Q: The target is a Paraglaciecola protein containing an NADH:ubiquinone oxidoreductase intermediate-associated protein 30 domain, and the binder is a 64-residue minibinder.

Target sequence: MNLFKINENDSWQSVNDGVMGGVSKSQLSHVDKLAVFSGHVSLENNGGFASVNRRVFVSNVRDETQVSIRVMGDGKRYQFRLKAASEKGAPSYGVGFTTEANEWQTFHFKLSEFKATLRGKKVLDAPPLNWLEVKQLGFLISDRQEGDFCLLIDSITLDE

Starting binder: NSISESEKSRAALKRIMIKALEVLKKKGFKKQYRELKSLLKKGKLSARIIAKYLNFINEIIKNQ

Folding the sequences together gives this model.
């Protein structure tokens, strides 16, 4: 199942550290059949993250199914994130990956590799994530990686 | 298959840099247009270069 098609109806939404007073910026642009997650991470005002998220509908998939992402980065570290509910206050689930600059890479993740967080803090008692409950997916850059960043995204697929 | 991954990487970087170049020209950013065109001519293709010019384009558009 392909969870990502360029120019689909749902738009990407940037969620950055501005909610905490930070000044980091990000956007997702579509170029040809690629998505480009780019921006600038600033550490000012106790900031230090940028993210983009979109809605997704997952059906007819077992929880043992892995997700694969094909990306090209700039040598920085990113997270792939999943969220089961769209309501505020719900935890989000993330898995990290490190990019080799200017090289296409494919990463494979099991649901068990995603770690739950809420407002950047680990949530130890979060319910197990299952694919049929996933409502949003996205990408995050943090870990005080100040400066310009760029992540190209070619595909996000559930392996059958 | 893995042998062609480097070619696919360079092709993707180039396509995005060309698209950014088109926007710089249309919007009249002559300095940035010349800079990016020179990098393309030299074959300097990178995500870092893309970040610089896409971030510039997005900042300028939002401030207009």
């Amino acid at each position: 199942m392909n969870l990502f098609k360029i120019n689909e109806n749902d738009s990407w939404q940037s969620v950055n550290d501005g909610v905490m007073g930070g000044v980091s910026k990000s956007q997702l642009s579509h170029v040809d059949k690629l998505a480009v997650f780019s921006g600038h991470v600033s550490l000012e005002n106790n900031g230090g993250f940028a993210s983009v998220n979109r809605r997704v509908f997952v059906s007819n998939v077992r929880d043992e199914t892995q997700v694969s992402i094909r990306v090209m980065g700039d040598g920085k570290r990113y997270q792939f994130r999943l969220k089961a509910a769209s309501e505020k206050g719900a935890p989000s689930y993330g898995v990290g990956f490190t990019t080799e600059a200017n090289e296409w890479q494919t990463f494979h993740f099991k649901l068990s590799e995603f770690k739950a967080t809420l407002r950047g803090k680990k949530v130890l008692d979060a319910p197990p994530l299952n694919w049929l409950e996933v409502k949003q997916l996205g990408f995050l850059i943090s870990d005080r990686q100040e400066g310009d960043f760029c992540l190209l995204i070619d595909s996000i697929t559930l392996d059958e | 298959n893995s042998i062609s991954e480097s070619e696919k990487s360079r092709a993707a970087l180039k396509r995005i840099m060309i698209k950014a170049l088109e926007v710089l020209k249309k919007k009249g950013f002559k300095k940035q247009y010349r800079e990016l065109k020179s990098l393309l001519k030299k074959g300097k293709l990178s995500a870092r270069i893309i970040a610089k010019y896409l971030n510039f384009i997005n900042e300028i558009i939002k401030n207009q």

Where is the site?

A: It spans target strands carrying Q27, V31, V36, S38, M72, C150 and L152, with loop residues such as D32, N102 and W104. The binder faces it with helices 1 and 3. All structures and binding outcomes here are in silico predictions, not measurements. Each variant is compared with the template, the best design so far.

Q: What does A47Q/N55Y do? In helix 3, A47 rests on target D74 and C150, and its backbone hydrogen-bonds to N102. N55 hydrogen-bonds to target Q27, D148 and the G39 backbone.

A: Predicted affinity is far lower, and no reliable pose emerges. Either larger side chain may crowd the target.

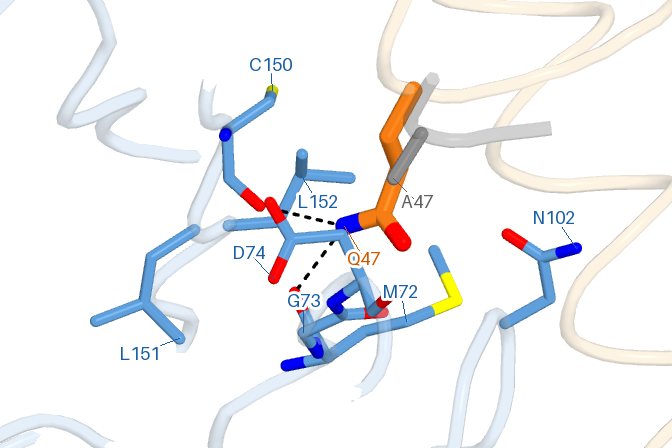
A47Q near target M72, D74 and C150, with the old side chain gray, the new one orange and target residues blue. Dashes in these pictures mark polar contacts in a single prediction; the text counts only contacts that most of the models share.

Q: And E5M/K8R in helix 1? E5 forms a salt bridge with target R70, and K8 has a backbone hydrogen bond to target W104.

A: It is predicted to bind worse. M5 lies against target W104, while R8 sits near target R70. Trading an attractive charge pair for a repulsive one probably costs.

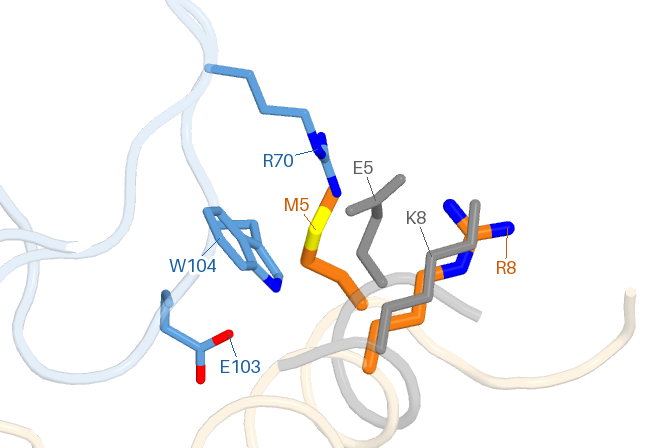
E5M/K8R beside target R70, E103 and W104.

Q: K8M/A51L changes that lysine along with A51, which packs against target D148, F149 and C150. What happens?

A: The pair is predicted to destabilize the complex greatly, leaving the placement uncertain. Leucine may be too bulky at 51, though K8M could contribute.

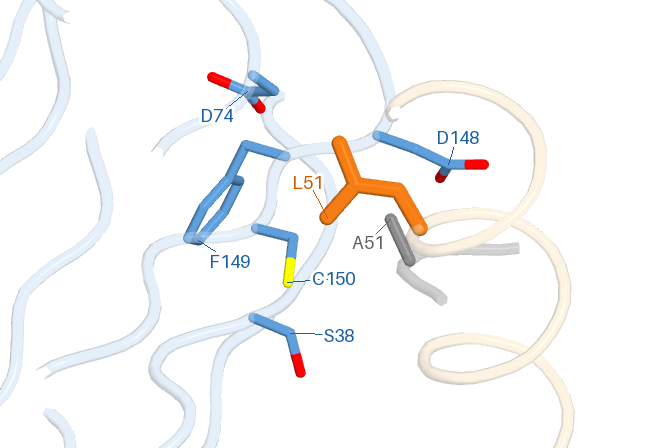
A51L laid onto the template's pose, near target D148, F149 and C150.

Q: What about I50N/N58Q? I50 contacts target C150, and N58 leans on target Q27.

A: Predicted binding is much worse, without a dependable pose. Replacing a hydrophobic contact with a polar amide at 50 is a plausible cause, as is the extra length at 58.

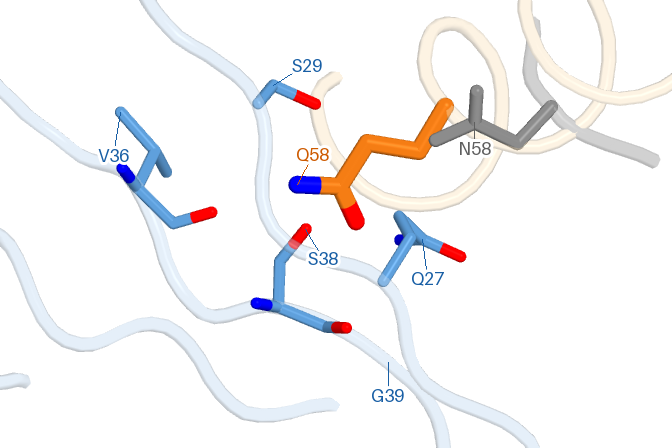
N58Q laid onto the template's pose, near target Q27 and S29.

Q: A12V/A51P alters the alanines against target W104 and C150, respectively. How does it fare?

A: Predicted affinity falls sharply, and the pose is unreliable. Proline lacks the backbone NH that helical hydrogen bonding needs, so it may distort helix 3.

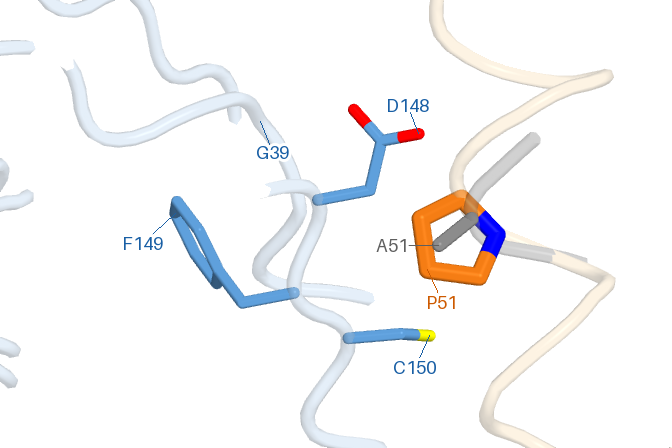
A51P beside target D148, F149 and C150.

Q: And K37R/N55H? K37, in helix 2, has no lasting target contact, while N55 bonds to target Q27, D148 and G39.

A: It is predicted to bind far worse, and the binder shifts. H55 hydrogen-bonds to target Q27 and S38 but loses D148 and G39, and binder S9 leaves target M72. R37 stays clear of the target, so the histidine ring is the likelier cause.

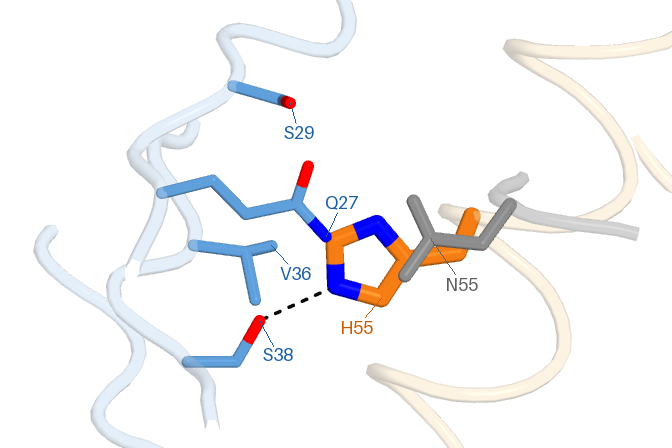
N55H near target Q27 and S38, with the old binder laid onto the new pose.

Q: What comes of A20F/L54Q? A20, in helix 1, makes no consistent contact, and L54 sits on target V36.

A: Predicted affinity is higher, and this becomes the template. F20 reaches target V31, while Q54 only grazes target S29, V31, V36 and S38. The added hydrophobic packing may explain the gain, and glutamine may suit the nearby serines.

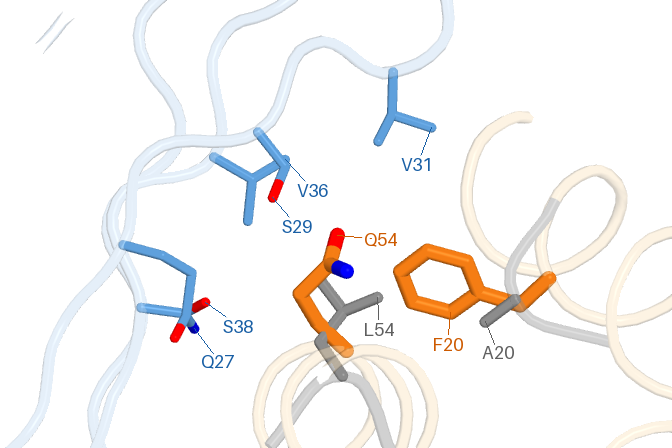
A20F/L54Q among target S29, V31, V36 and S38.

Q: How about A47V/N58A? A47 touches target D74, C150 and N102, and N58 now hydrogen-bonds to target Q27.

A: The pair is predicted to stabilize the complex and is carried forward. V47 keeps those contacts and adds target M72 and G73. A58 still touches Q27, and binder Q54 gains a hydrogen bond to target S29. Compact valine probably fills space that the longer, polar glutamine may not suit.

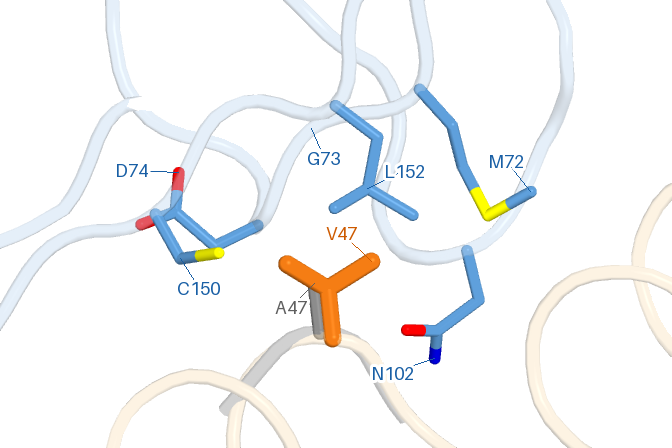
A47V near target M72, G73, D74 and C150.

Q: What does S6A/I16F do? S6 just brushes target E103, and I16 nestles against target V31, L34 and L152.

A: Predicted affinity is much lower. F16 adds target V36, but binder S9 loses target M72, and binder K19 moves from target V31 to D32. A6 changes little, so the ring may be nudging helix 1 out of place.

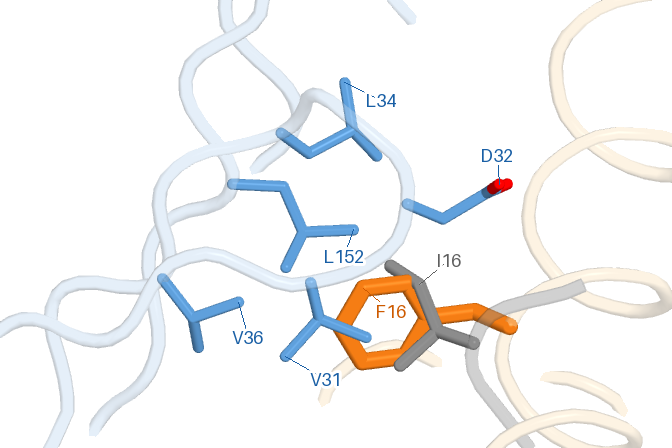
I16F among target V31, L34, V36 and L152.

Q: And V47A/R48S? V47 covers target M72, G73, D74 and C150, while R48 scarcely meets target D74.

A: It is predicted to bind worse. A47 gives up target M72 and G73, and S48 remains as marginal as the arginine. The lost packing is the likely reason.

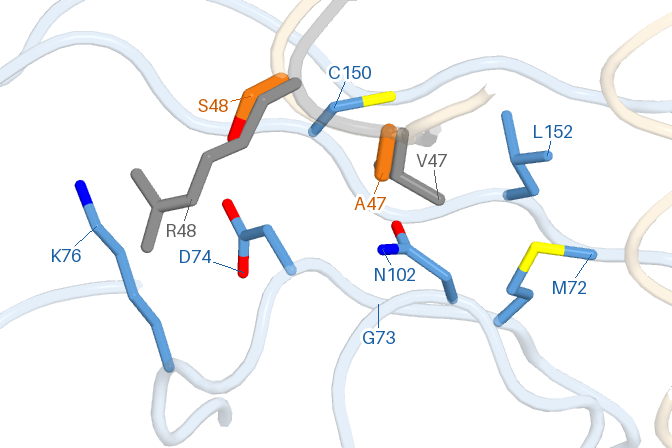
V47A/R48S near target M72, G73 and D74.

Q: What happens with E5D/A51L? E5 pairs with target R70, and A51 now rests on target C150.

A: This is predicted to destabilize the complex. D5 loses the salt bridge, presumably being too short. L51 still touches C150, but binder I16 loses target L34 and L152, suggesting that the leucine may prop the binder away.

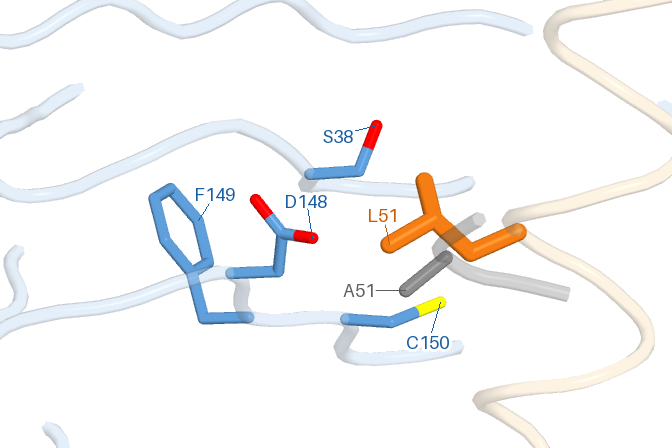
A51L beside target S38, D148 and C150.

Q: And E5D/V47A, at the residues contacting target R70 and M72, respectively?

A: Predicted affinity is lower. The R70 salt bridge disappears, as does packing from binder position 47 onto target M72 and G73. Either loss could be responsible.

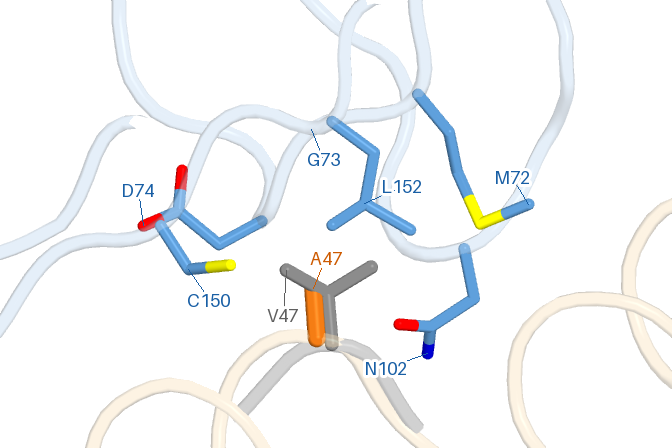
V47A near target M72, G73 and C150.

Q: How does I16V/A51G fare? I16 contacts target V31, L34 and L152, and A51 contacts target C150.

A: It is predicted to bind better and becomes the template. V16 retains only V31, and G51 hardly touches the target. However, binder V47 and I50 now reach target L152, and binder Q54 hydrogen-bonds to the target V36 backbone. Smaller residues may let helix 3 settle closer, despite glycine's usual cost to a helix.

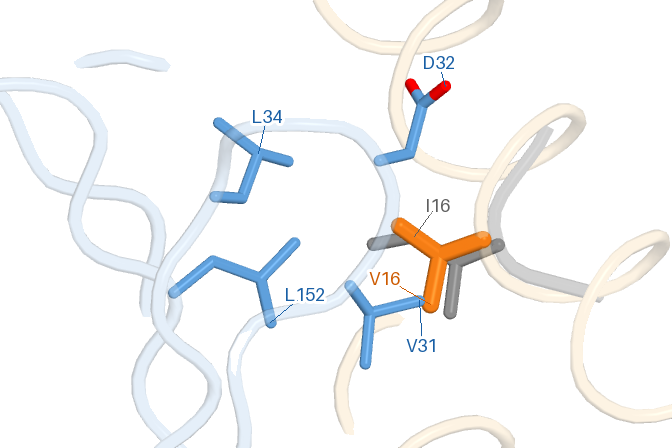
I16V near target V31, L34 and L152.

Q: What about S9F/N55T? S9 touches target M72 and hydrogen-bonds to the W104 backbone. N55 now bonds to target Q27, S38 and the G39 backbone.

A: Predicted binding is worse. F9 lies against target R70, W104 and D154 instead, and binder A12 loses W104. T55 keeps Q27 and S38 but, like histidine, misses G39. Bulk at 9 and shorter reach at 55 may both matter.

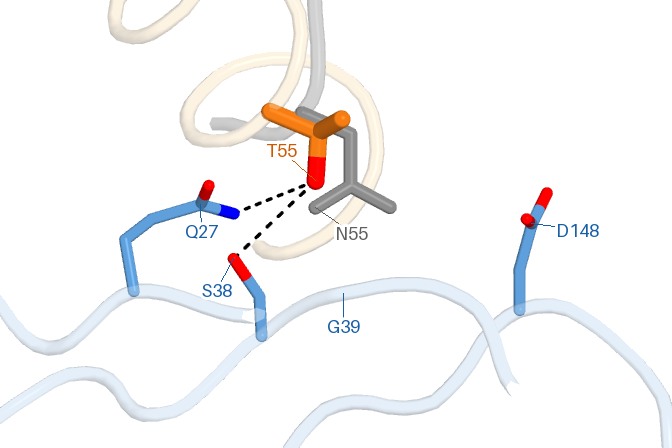
N55T beside target Q27, S38 and G39.

Q: And S9A/L21A, which changes the same serine and a helix 1 leucine with no regular target contact?

A: Predicted affinity is essentially unchanged, so the template stays. A9 keeps target M72 without the W104 hydrogen bond, and binder V16 loses target V31. Small size seems to matter more at 9 than the hydroxyl.

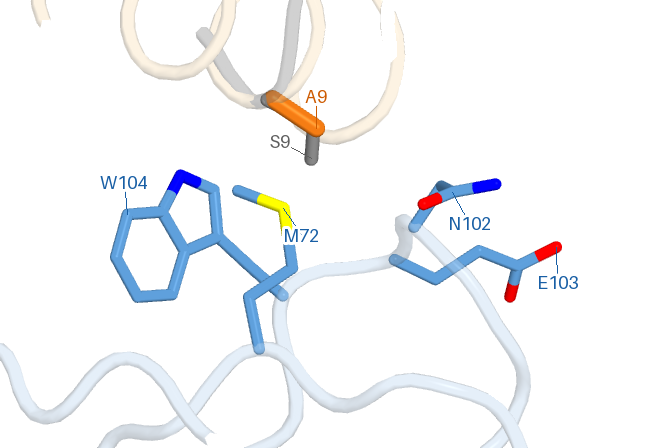
S9A near target M72 and W104.

Q: What does L13M/F56A do? L13 lies on target M72, and F56 has no persistent target contact.

A: It is predicted to bind about as well, and the template is retained. M13 keeps M72 and adds target N102, while A56 stays off the interface. Methionine apparently serves much as leucine does.

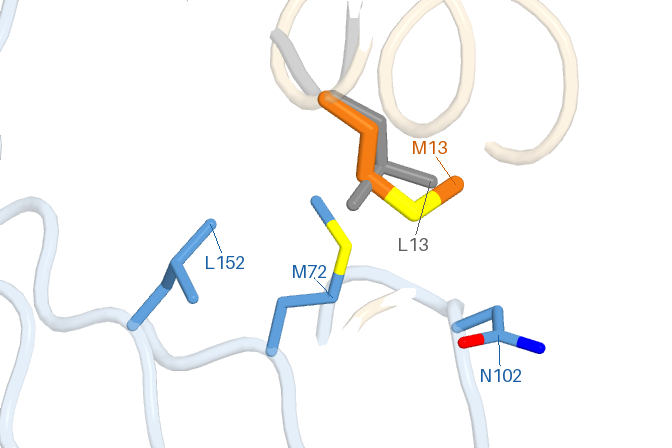
L13M beside target M72, N102 and L152.

Q: Which design is best overall?

A: The one carrying I16V/A20F/A47V/A51G/L54Q/N58A. It has a confidently modelled interface and far higher predicted affinity than the start.

Final binder: NSISESEKSRAALKRVMIKFLEVLKKKGFKKQYRELKSLLKKGKLSVRIIGKYQNFIAEIIKNQ

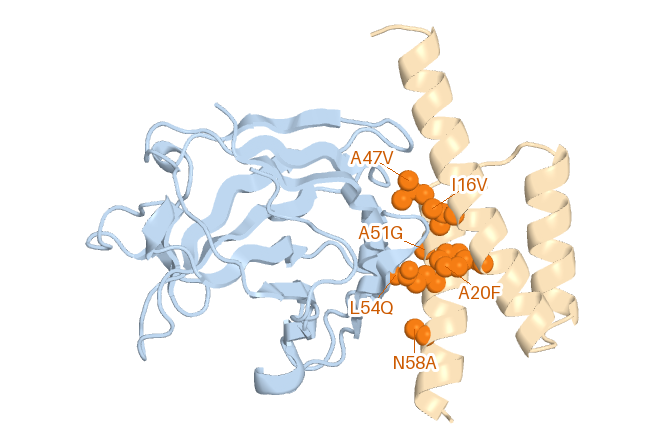
The final complex, with the target pale blue, the binder pale orange and the side chains that differ from the start as orange spheres.

Q: What does this target want from a binder?

A: Substitutions come in pairs here, so individual roles are inferred. On binder helix 3, the predictions favor compact hydrophobic residues at 47 and 50 against target C150 and L152, with valine at 47 also reaching M72. They favor glycine at 51, alanine at 58, and amides at 54 and 55 to hydrogen-bond with target Q27, S38 and the V36 and G39 backbones.

On binder helix 1, they favor small residues at 9 and 12 by target M72 and W104, leucine or methionine at 13, and valine at 16 with phenylalanine at 20 over target V31. Binder E5, R15 and E59 form salt bridges with target R70, D32 and K25, respectively, though only E5 is varied.

The predictions argue against bulk at binder positions 9, 16, 51 and 55, proline at 51, glutamine at 47, asparagine at 50, and losing the glutamate that reaches target R70.